The binder covered an exposed strand edge on the bacterial 16S rRNA (guanine(966)-N(2))-methyltransferase RsmD, together with a neighbouring helix and the surrounding loops. The strand offered backbone hydrogen bonds and a run of hydrophobic side chains, with charged residues around the rim. All structures and binding outcomes here were predictions from modelled complexes, not measurements.

Target sequence: MKIVAGHFRGRKLFVPKNNDIRPTSDKIRGAVFNMLQSRGVLDGAHVLDAFCGTGALGLEALSRGASSCVFMDKARDSLSLAQDNADMLGVEAAFLLRDATKLNIRTENIPAYNLVFLDPPYAKGLVFTTLQGLLDGDWIAPEGWIVCEAERAFTYSGIAGCEMDNEKTYGDTKITLIRLTNHA

Starting 66-residue minibinder: DDDDDDDYITASIRFKDKGGNKKYEIKIKSPEDPDELFAFLEALRALLKEKGFTPKSIFLEPEKKK

The predicted pose of the binder on its target:
């Protein structure tokens, strides 16, 4: 597993003890970020990697010009691994041992995120639960972008205030790009 | 009452001195709300940058019991 492009291109990331490094992960991450780059989303972005694992998604965003990233995971080992990867790269970030499905309403001293990655465990309904919670808590900035990684069978059925921009399937993985619509 | 004795959050911020040679870590135990502590640590990180330090990671464990 390695950073695909940007400032840290080619840097290898530390991985879990179960070394299921799958080449399709790097390929899918490359495709996701090409879509984001073509939409001008990455430069200056305030990113949330809500189920961060190794931190690969958030770290790729930082490599490609994001200004900041908050990494969340409820598993201590995963979050510590993401912190170790960020420290190896010399990046500034924040690592919150939190369940992204259970966030409170955002306080005004914490900026909202304009790019959010939702890569939860498959087939547990966590994409919709988390997205709805983020919207209810005002965690997503106006015109913010959400990238959902889910199982092939996942279907975005619509949530008020959000519109699907694009959807693509890569084997057993479906990527859905969602944009928060502008409201007065 | 009893929640205050058993419930706290821990957080840390890592940073380097101006020369980049020395590594520091500040560790905090707090009964504060996790979001308030995070906001405080982001403000501290900004202050460290302003004073010429090189701040790195914040790590926050909002639900830890001792």
């Amino acid at each position: 597993m390695k950073i695909v492009a940007g400032h840290f291109r080619g840097r290898k990331l530390f991985v879990p003890k179960n070394n299921d490094i799958r080449p399709t992960s790097d390929k899918i991450r490359g495709a996701v970020f090409n879509m984001l780059q073509s939409r001008g989303v990455l430069d200056g972005a305030h990113v949330l990697d809500a189920f961060c694992g190794t931190g690969a998604l958030g770290l790729e965003a930082l490599s490609r010009g994001a200004s900041s990233c908050v990494f969340m995971d409820k598993a201590r080992d995963s979050l510590s691994l993401a912190q170790d990867n960020a420290d190896m790269l010399g990046v500034e970030a924040a690592f919150l041992l939190r369940d992204a499905t259970k966030l409170n309403i955002r306080t005004e001293n914490i900026p909202a995120y304009n790019l959010v990655f939702l890569d939860p465990p498959y087939a547990k309904g966590l994409v919709f639960t988390t997205l709805q919670g983020l919207l209810d808590g005002d965690w997503i900035a106006p015109e913010g972008w959400i990238v959902c990684e889910a199982e092939r069978a996942f279907t975005y059925s619509g949530i008020a205030g959000c519109e699907m921009d694009n959807e693509k399937t890569y084997g057993d993985t479906k990527i859905t790009l969602i944009r928060l619509t502008n409201h007065a | 009452d009893d929640d205050d004795d058993d419930d706290y959050i821990t957080a840390s911020i890592r940073f380097k001195d101006k020369g980049g040679n020395k590594k520091y870590e500040i560790k905090i135990k707090s009964p504060e709300d996790p979001d308030e502590l995070f906001a405080f640590l982001e403000a501290l990180r900004a202050l460290l940058k302003e004073k010429g330090f090189t701040p790195k990671s914040i790590f926050l464990e909002p639900e830890k019991k001792k």

At the outset, the binder's third strand paired with the target's edge, the backbones of I58 and L60 bonding to target A93, F95 and L97. The binder's helix lay alongside, setting F38 against target V70, A94 and L96. Each variant was made from, and compared with, the best design so far, called the template.

The substitution K to R at position 56 gave a complex predicted to bind more tightly than the starting one. On the third strand, lysine had hydrogen bonded to the backbone of target G90. Arginine kept that bond, lay against G90 and added a main-chain bond to target A93, probably securing this end of the strand pairing. This variant became the template.

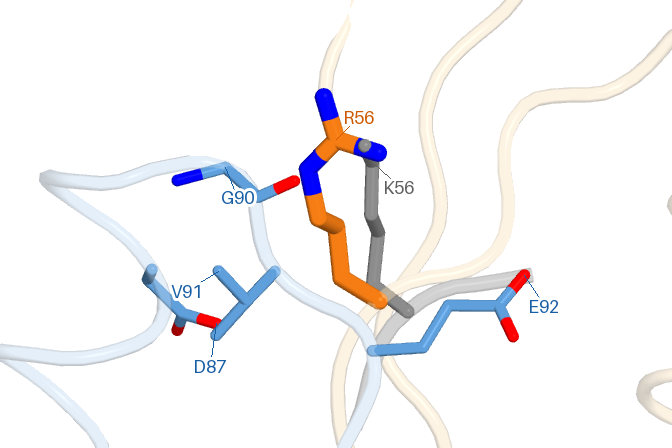
K to R at position 56, with the old side chain gray, the new one orange and target D87, G90, V91 and E92 blue. These views use one predicted model apiece and draw its polar contacts as dashes; the text follows the consensus of the predictions, so the two can differ.

With D to E at position 35, predicted affinity decreased. This helix residue kept its salt bridge to target R98, but the longer side chain left target I110 for N104 and W139. Although its neighbours gained contacts, binder R14 lost its salt bridge to target D87 and binder R56 lost its hydrogen bonds. The extra reach may have shifted the binder at the expense of the opposite end of the interface.

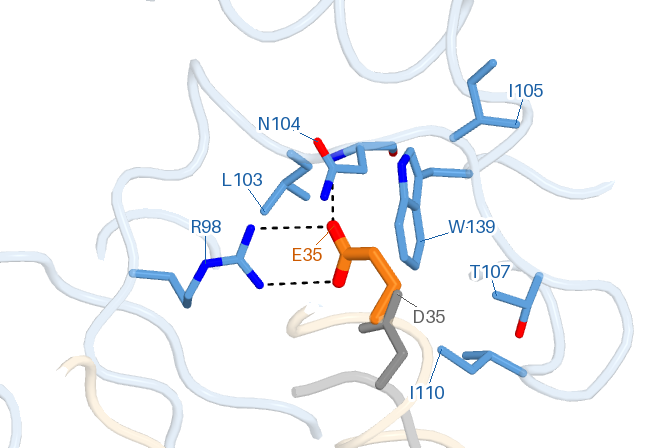
D to E at position 35, with target R98, N104, I110 and W139.

The calculations indicated that R to K at position 56, with F to V at position 59, disfavored complex formation. Lysine gave up arginine's hold on target G90 and A93 and only grazed E92. Binder F59 had spanned target L79, Q83 and F95, whereas the short valine reached only Q83, and binder S57 lost its bonds to the target helix. Either substitution could have been responsible.

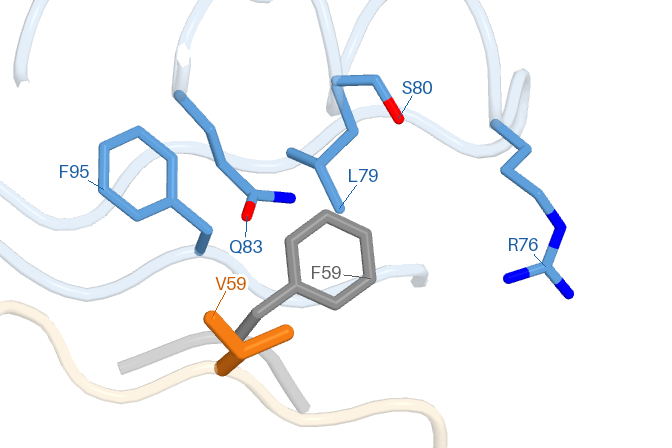
F to V at position 59, with target L79, Q83 and F95.

Combining R to H at position 14, I to K at position 58 and E to K at position 61 greatly weakened predicted affinity. In the template, R14 on the first strand formed salt bridges with target D84 and D87, I58 rested on target A94, and E61 paired with target R76. The variant could not be placed reliably, so its contacts were unknown. Burying a lysine at the strand junction and removing complementary charges were both plausible costs.

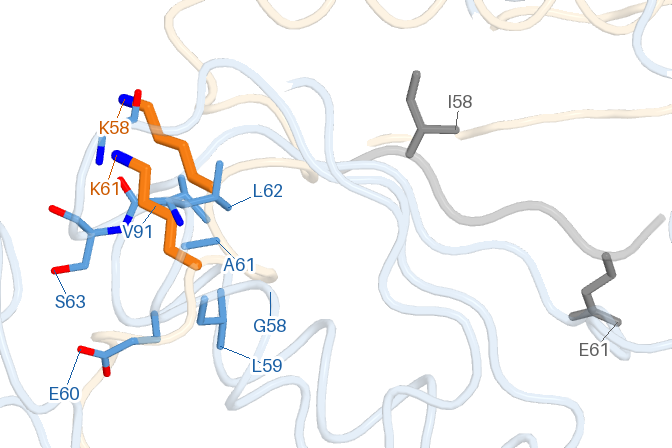
I to K at position 58 and E to K at position 61, laid onto the template's pose, with target residues including L59, E60, L62 and V91.

For R to K at position 14, K to R at position 49, F to M at position 59 and E to I at position 61, the computed result was a large loss of binding. The original residues had engaged, among others, target D87, E92, F95 and R76, respectively. No dependable arrangement of the complex emerged, and the damage could not be assigned to any one substitution.

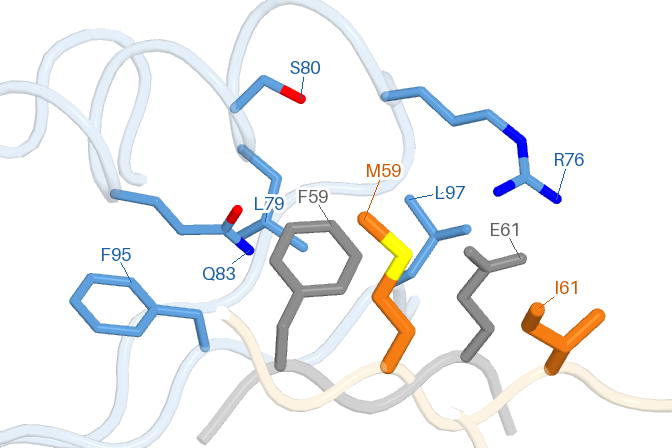
F to M at position 59 and E to I at position 61, with target R76, L79, Q83, F95 and L97.

The variant with D to N at position 1 was predicted to bind about as tightly as the template. Neither residue at the binder's terminus made a lasting contact, so the charge there seemed to matter little. Binder R56 lost its hydrogen bond to target G90 at no evident cost, and the template was retained.

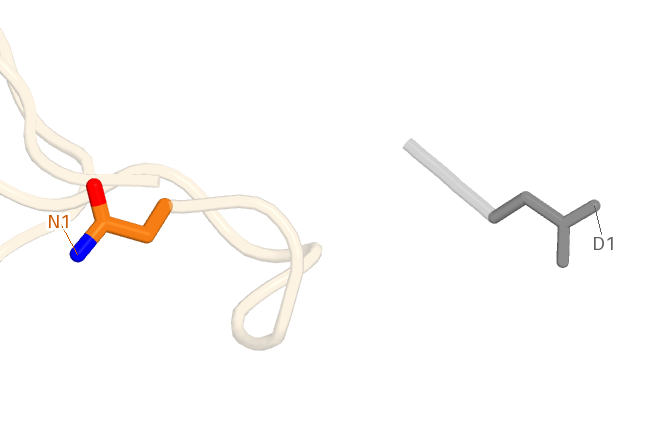
D to N at position 1, with the old binder laid onto the new pose and no target residue near enough to draw.

With P to M at position 34 and F to M at position 59, predicted affinity increased. Proline, at the start of the binder's helix, had only brushed target R98, while methionine reached across both L96 and R98. Binder M59 preserved the packing on target L79, Q83 and F95 that valine had failed to maintain. A few hydrogen bonds disappeared elsewhere. The added burial at 34 was a reasonable explanation, though it was not tested alone, and both substitutions were carried forward.

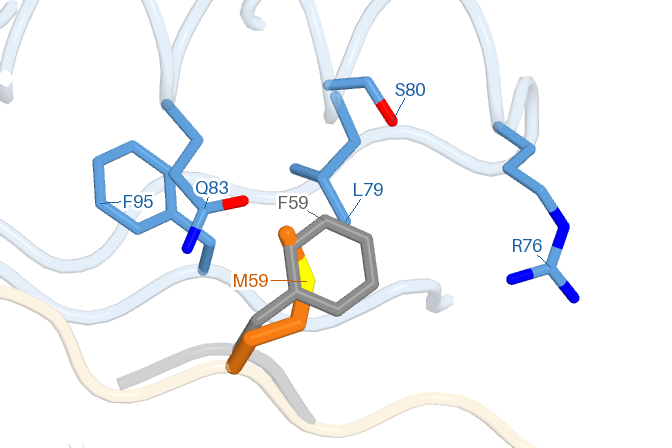
F to M at position 59, with target L79, S80, Q83 and F95.

Taken together, D to N at position 3, A to V at position 39, K to R at position 49 and E to I at position 61 were calculated to favor complex formation. Position 3 stayed out of the interface. On the helix, V39 added target I110 to alanine's contact with N109, and R49 kept the salt bridge to target E92. Binder I61 surrendered the salt bridge to target R76 but still lay against L97, while binder F38 gained target I110.

Better hydrophobic packing may have accounted for the gain, and all four entered the template. Since R49, M59 and I61 were now tolerated together, suspicion for their earlier failure fell on the accompanying lysine at 14, although the background differed.

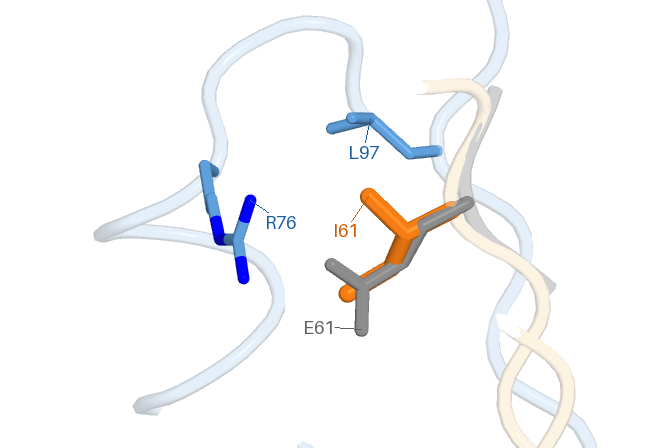
E to I at position 61, with target R76 and L97.

Introducing R to I at position 56, S to E at position 57 and M to L at position 59 sharply weakened predicted affinity. These strand residues had covered target G90, L79, Q83 and F95, with the serine hydrogen bonded to Q83. The model gave no trustworthy placement afterward. Glutamate may have been too large for the serine's niche and repelled by target D87, but its effect was not isolated.

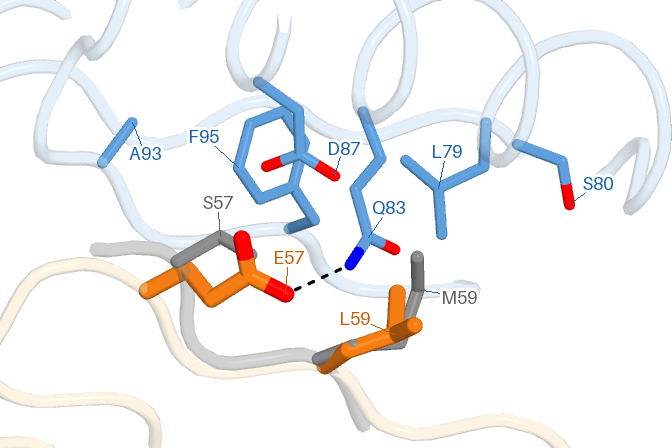
S to E at position 57 and M to L at position 59, with target L79, Q83, D87 and F95.

For R to I at position 45, the result was a loss in modelled binding. From the binder's helix, arginine had formed a salt bridge with target E92 and a hydrogen bond to the backbone of A93. Isoleucine could supply neither and scarcely reached E92, and binder F38 and I58 also lost some packing. The site appeared to need a long, positively charged hydrogen bond donor.

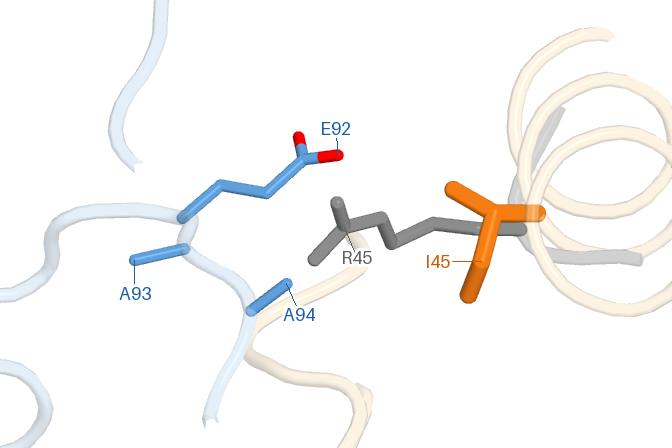
R to I at position 45, with target E92, A93 and A94.

The variant carrying I to Q at position 58 was predicted to bind far less tightly than the template. Isoleucine had packed against target A94 while its backbone paired with A93 and F95; with glutamine, no convincing complex remained. Glutamine can make the same backbone bonds, so the likely trouble was a polar side chain where a hydrophobic one had supported the strand junction.

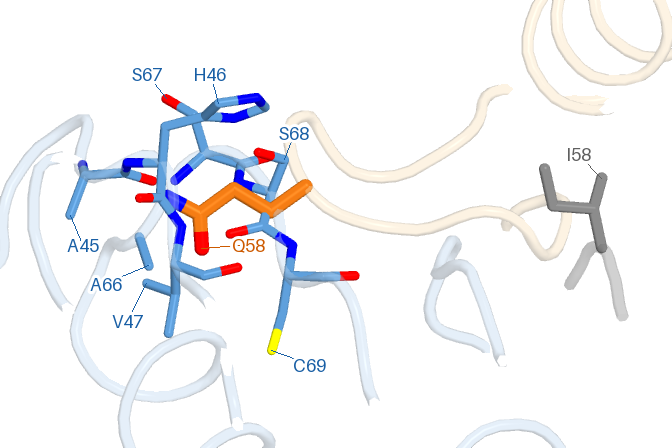
I to Q at position 58, laid onto the template's pose, with target residues including H46, V47, S67 and S68.

With F to R at position 38, R to I at position 56 and E to L at position 63, computed affinity fell. Binder R38 still touched target I110 and found a hydrogen bond to Y113, but lost the ring's contact with A94. Binder I56 made a backbone bond to target A93 without covering G90, and L63 forfeited glutamate's salt bridge to target R76. A charge in the hydrophobic patch was one of several possible penalties.

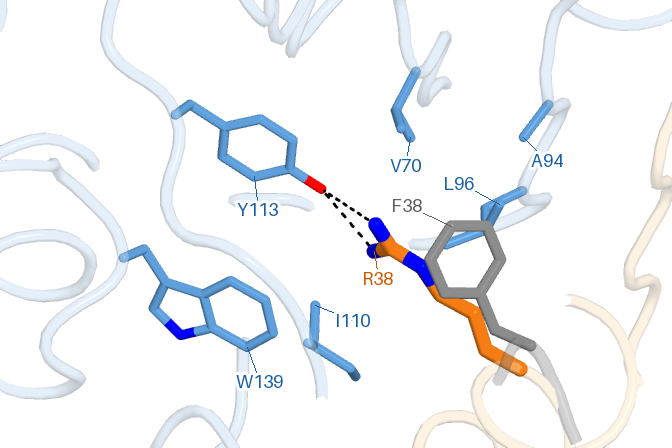
F to R at position 38, with target V70, A94, I110 and Y113.

The calculations indicated that R to K at position 14, with S to A at position 57, strongly disfavored the complex. Arginine had bonded to target Q83 and D87, whereas lysine held no stable contact despite its matching charge. Alanine lacked the hydroxyl that had bonded to target Q83, and only skimmed Q83 and F95. These modest substitutions apparently loosened the grip on the target helix, though their shares could not be separated.

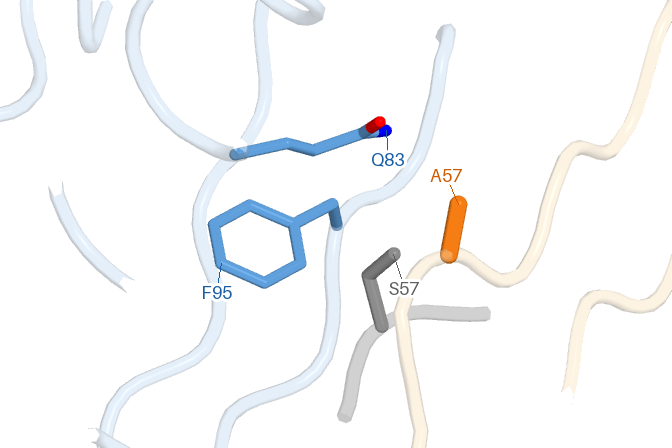
S to A at position 57, with the old binder laid onto the new pose, beside target Q83 and F95.

The combination of K to L at position 16, A to E at position 43 and T to I at position 54 improved predicted affinity. None of these positions contacted the target consistently before or after, and the only new feature was binder E42 approaching the like-charged target E92. The contacts did not explain the gain. This variant became the template.

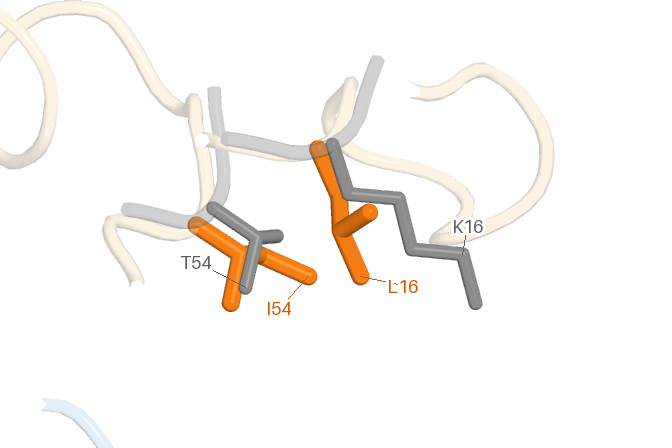
K to L at position 16 and T to I at position 54, with no target residue near enough to draw.

For R to T at position 14, I to W at position 58 and L to N at position 60, the outcome was a large loss in predicted binding. The template's side chains had engaged target D87, A94 and L96, respectively, and the variant had no well-defined position on the target. Threonine could not form the salt bridge, tryptophan may have crowded the junction, and asparagine was probably a poor partner for leucine.

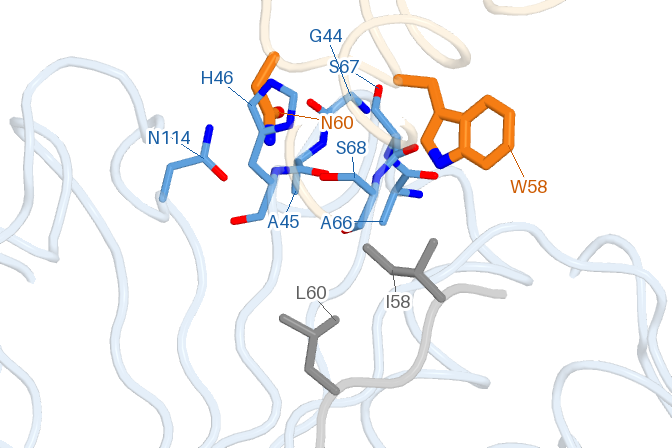
L to N at position 60 and I to W at position 58, laid onto the template's pose, with target residues including H46, S67, S68 and N114.

The variant with K to E at position 22 and E to A at position 32 was expected to bind about as tightly as the template. Both positions lay in binder loops with no persistent target contact in either form, consistent with their indifference to charge. Neither substitution was kept.

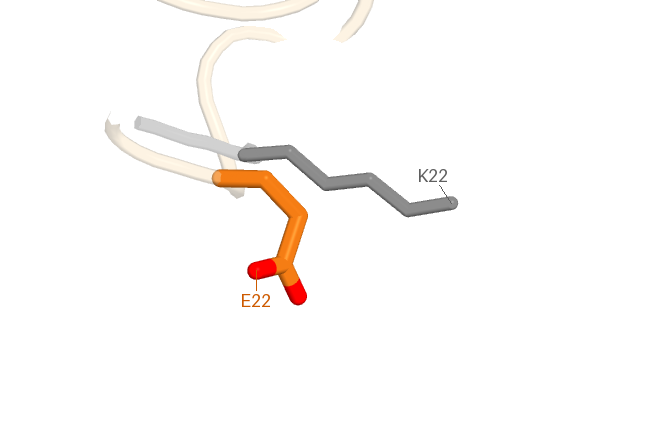
K to E at position 22, with no target residue close enough to show.

The best design overall carried N3, L16, M34, V39, E43, R49, I54, R56, M59 and I61. It was predicted to bind far better than the starting design, with a confidently modelled interface.

Final sequence: DDNDDDDYITASIRFLDKGGNKKYEIKIKSPEDMDELFVFLEELRALLREKGFIPRSIMLIPEKKK

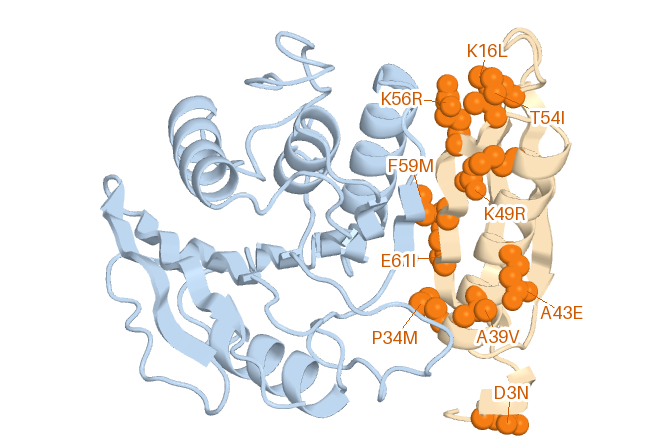
The final complex, with the target pale blue, the binder pale orange and side chains that differ from the start as orange spheres.

The predictions favored a binder strand paired with target A93, F95 and L97, carrying aliphatic side chains at 58 and 60 over target A94 and L96. Along that strand, the favored design had arginine at 56 against target G90, a small hydrogen bonding serine at 57, and a hydrophobic residue at 59 long enough to span target L79 and F95, as methionine and phenylalanine were. On the binder's helix, hydrophobic M34, F38 and V39 suited the patch around target A94, L96 and I110. At the rim, the models favored arginines at 14 and 45, facing target D87 and E92, and the short aspartate at 35 beside target R98.

The clearest things to avoid, each tested alone, were glutamine at 58, isoleucine at 45 and glutamate at 35. Combined substitutions also argued, less directly, against replacing binder R14 or S57, putting charge at 38, charge or bulk at 58, a short side chain at 59 or a polar one at 60.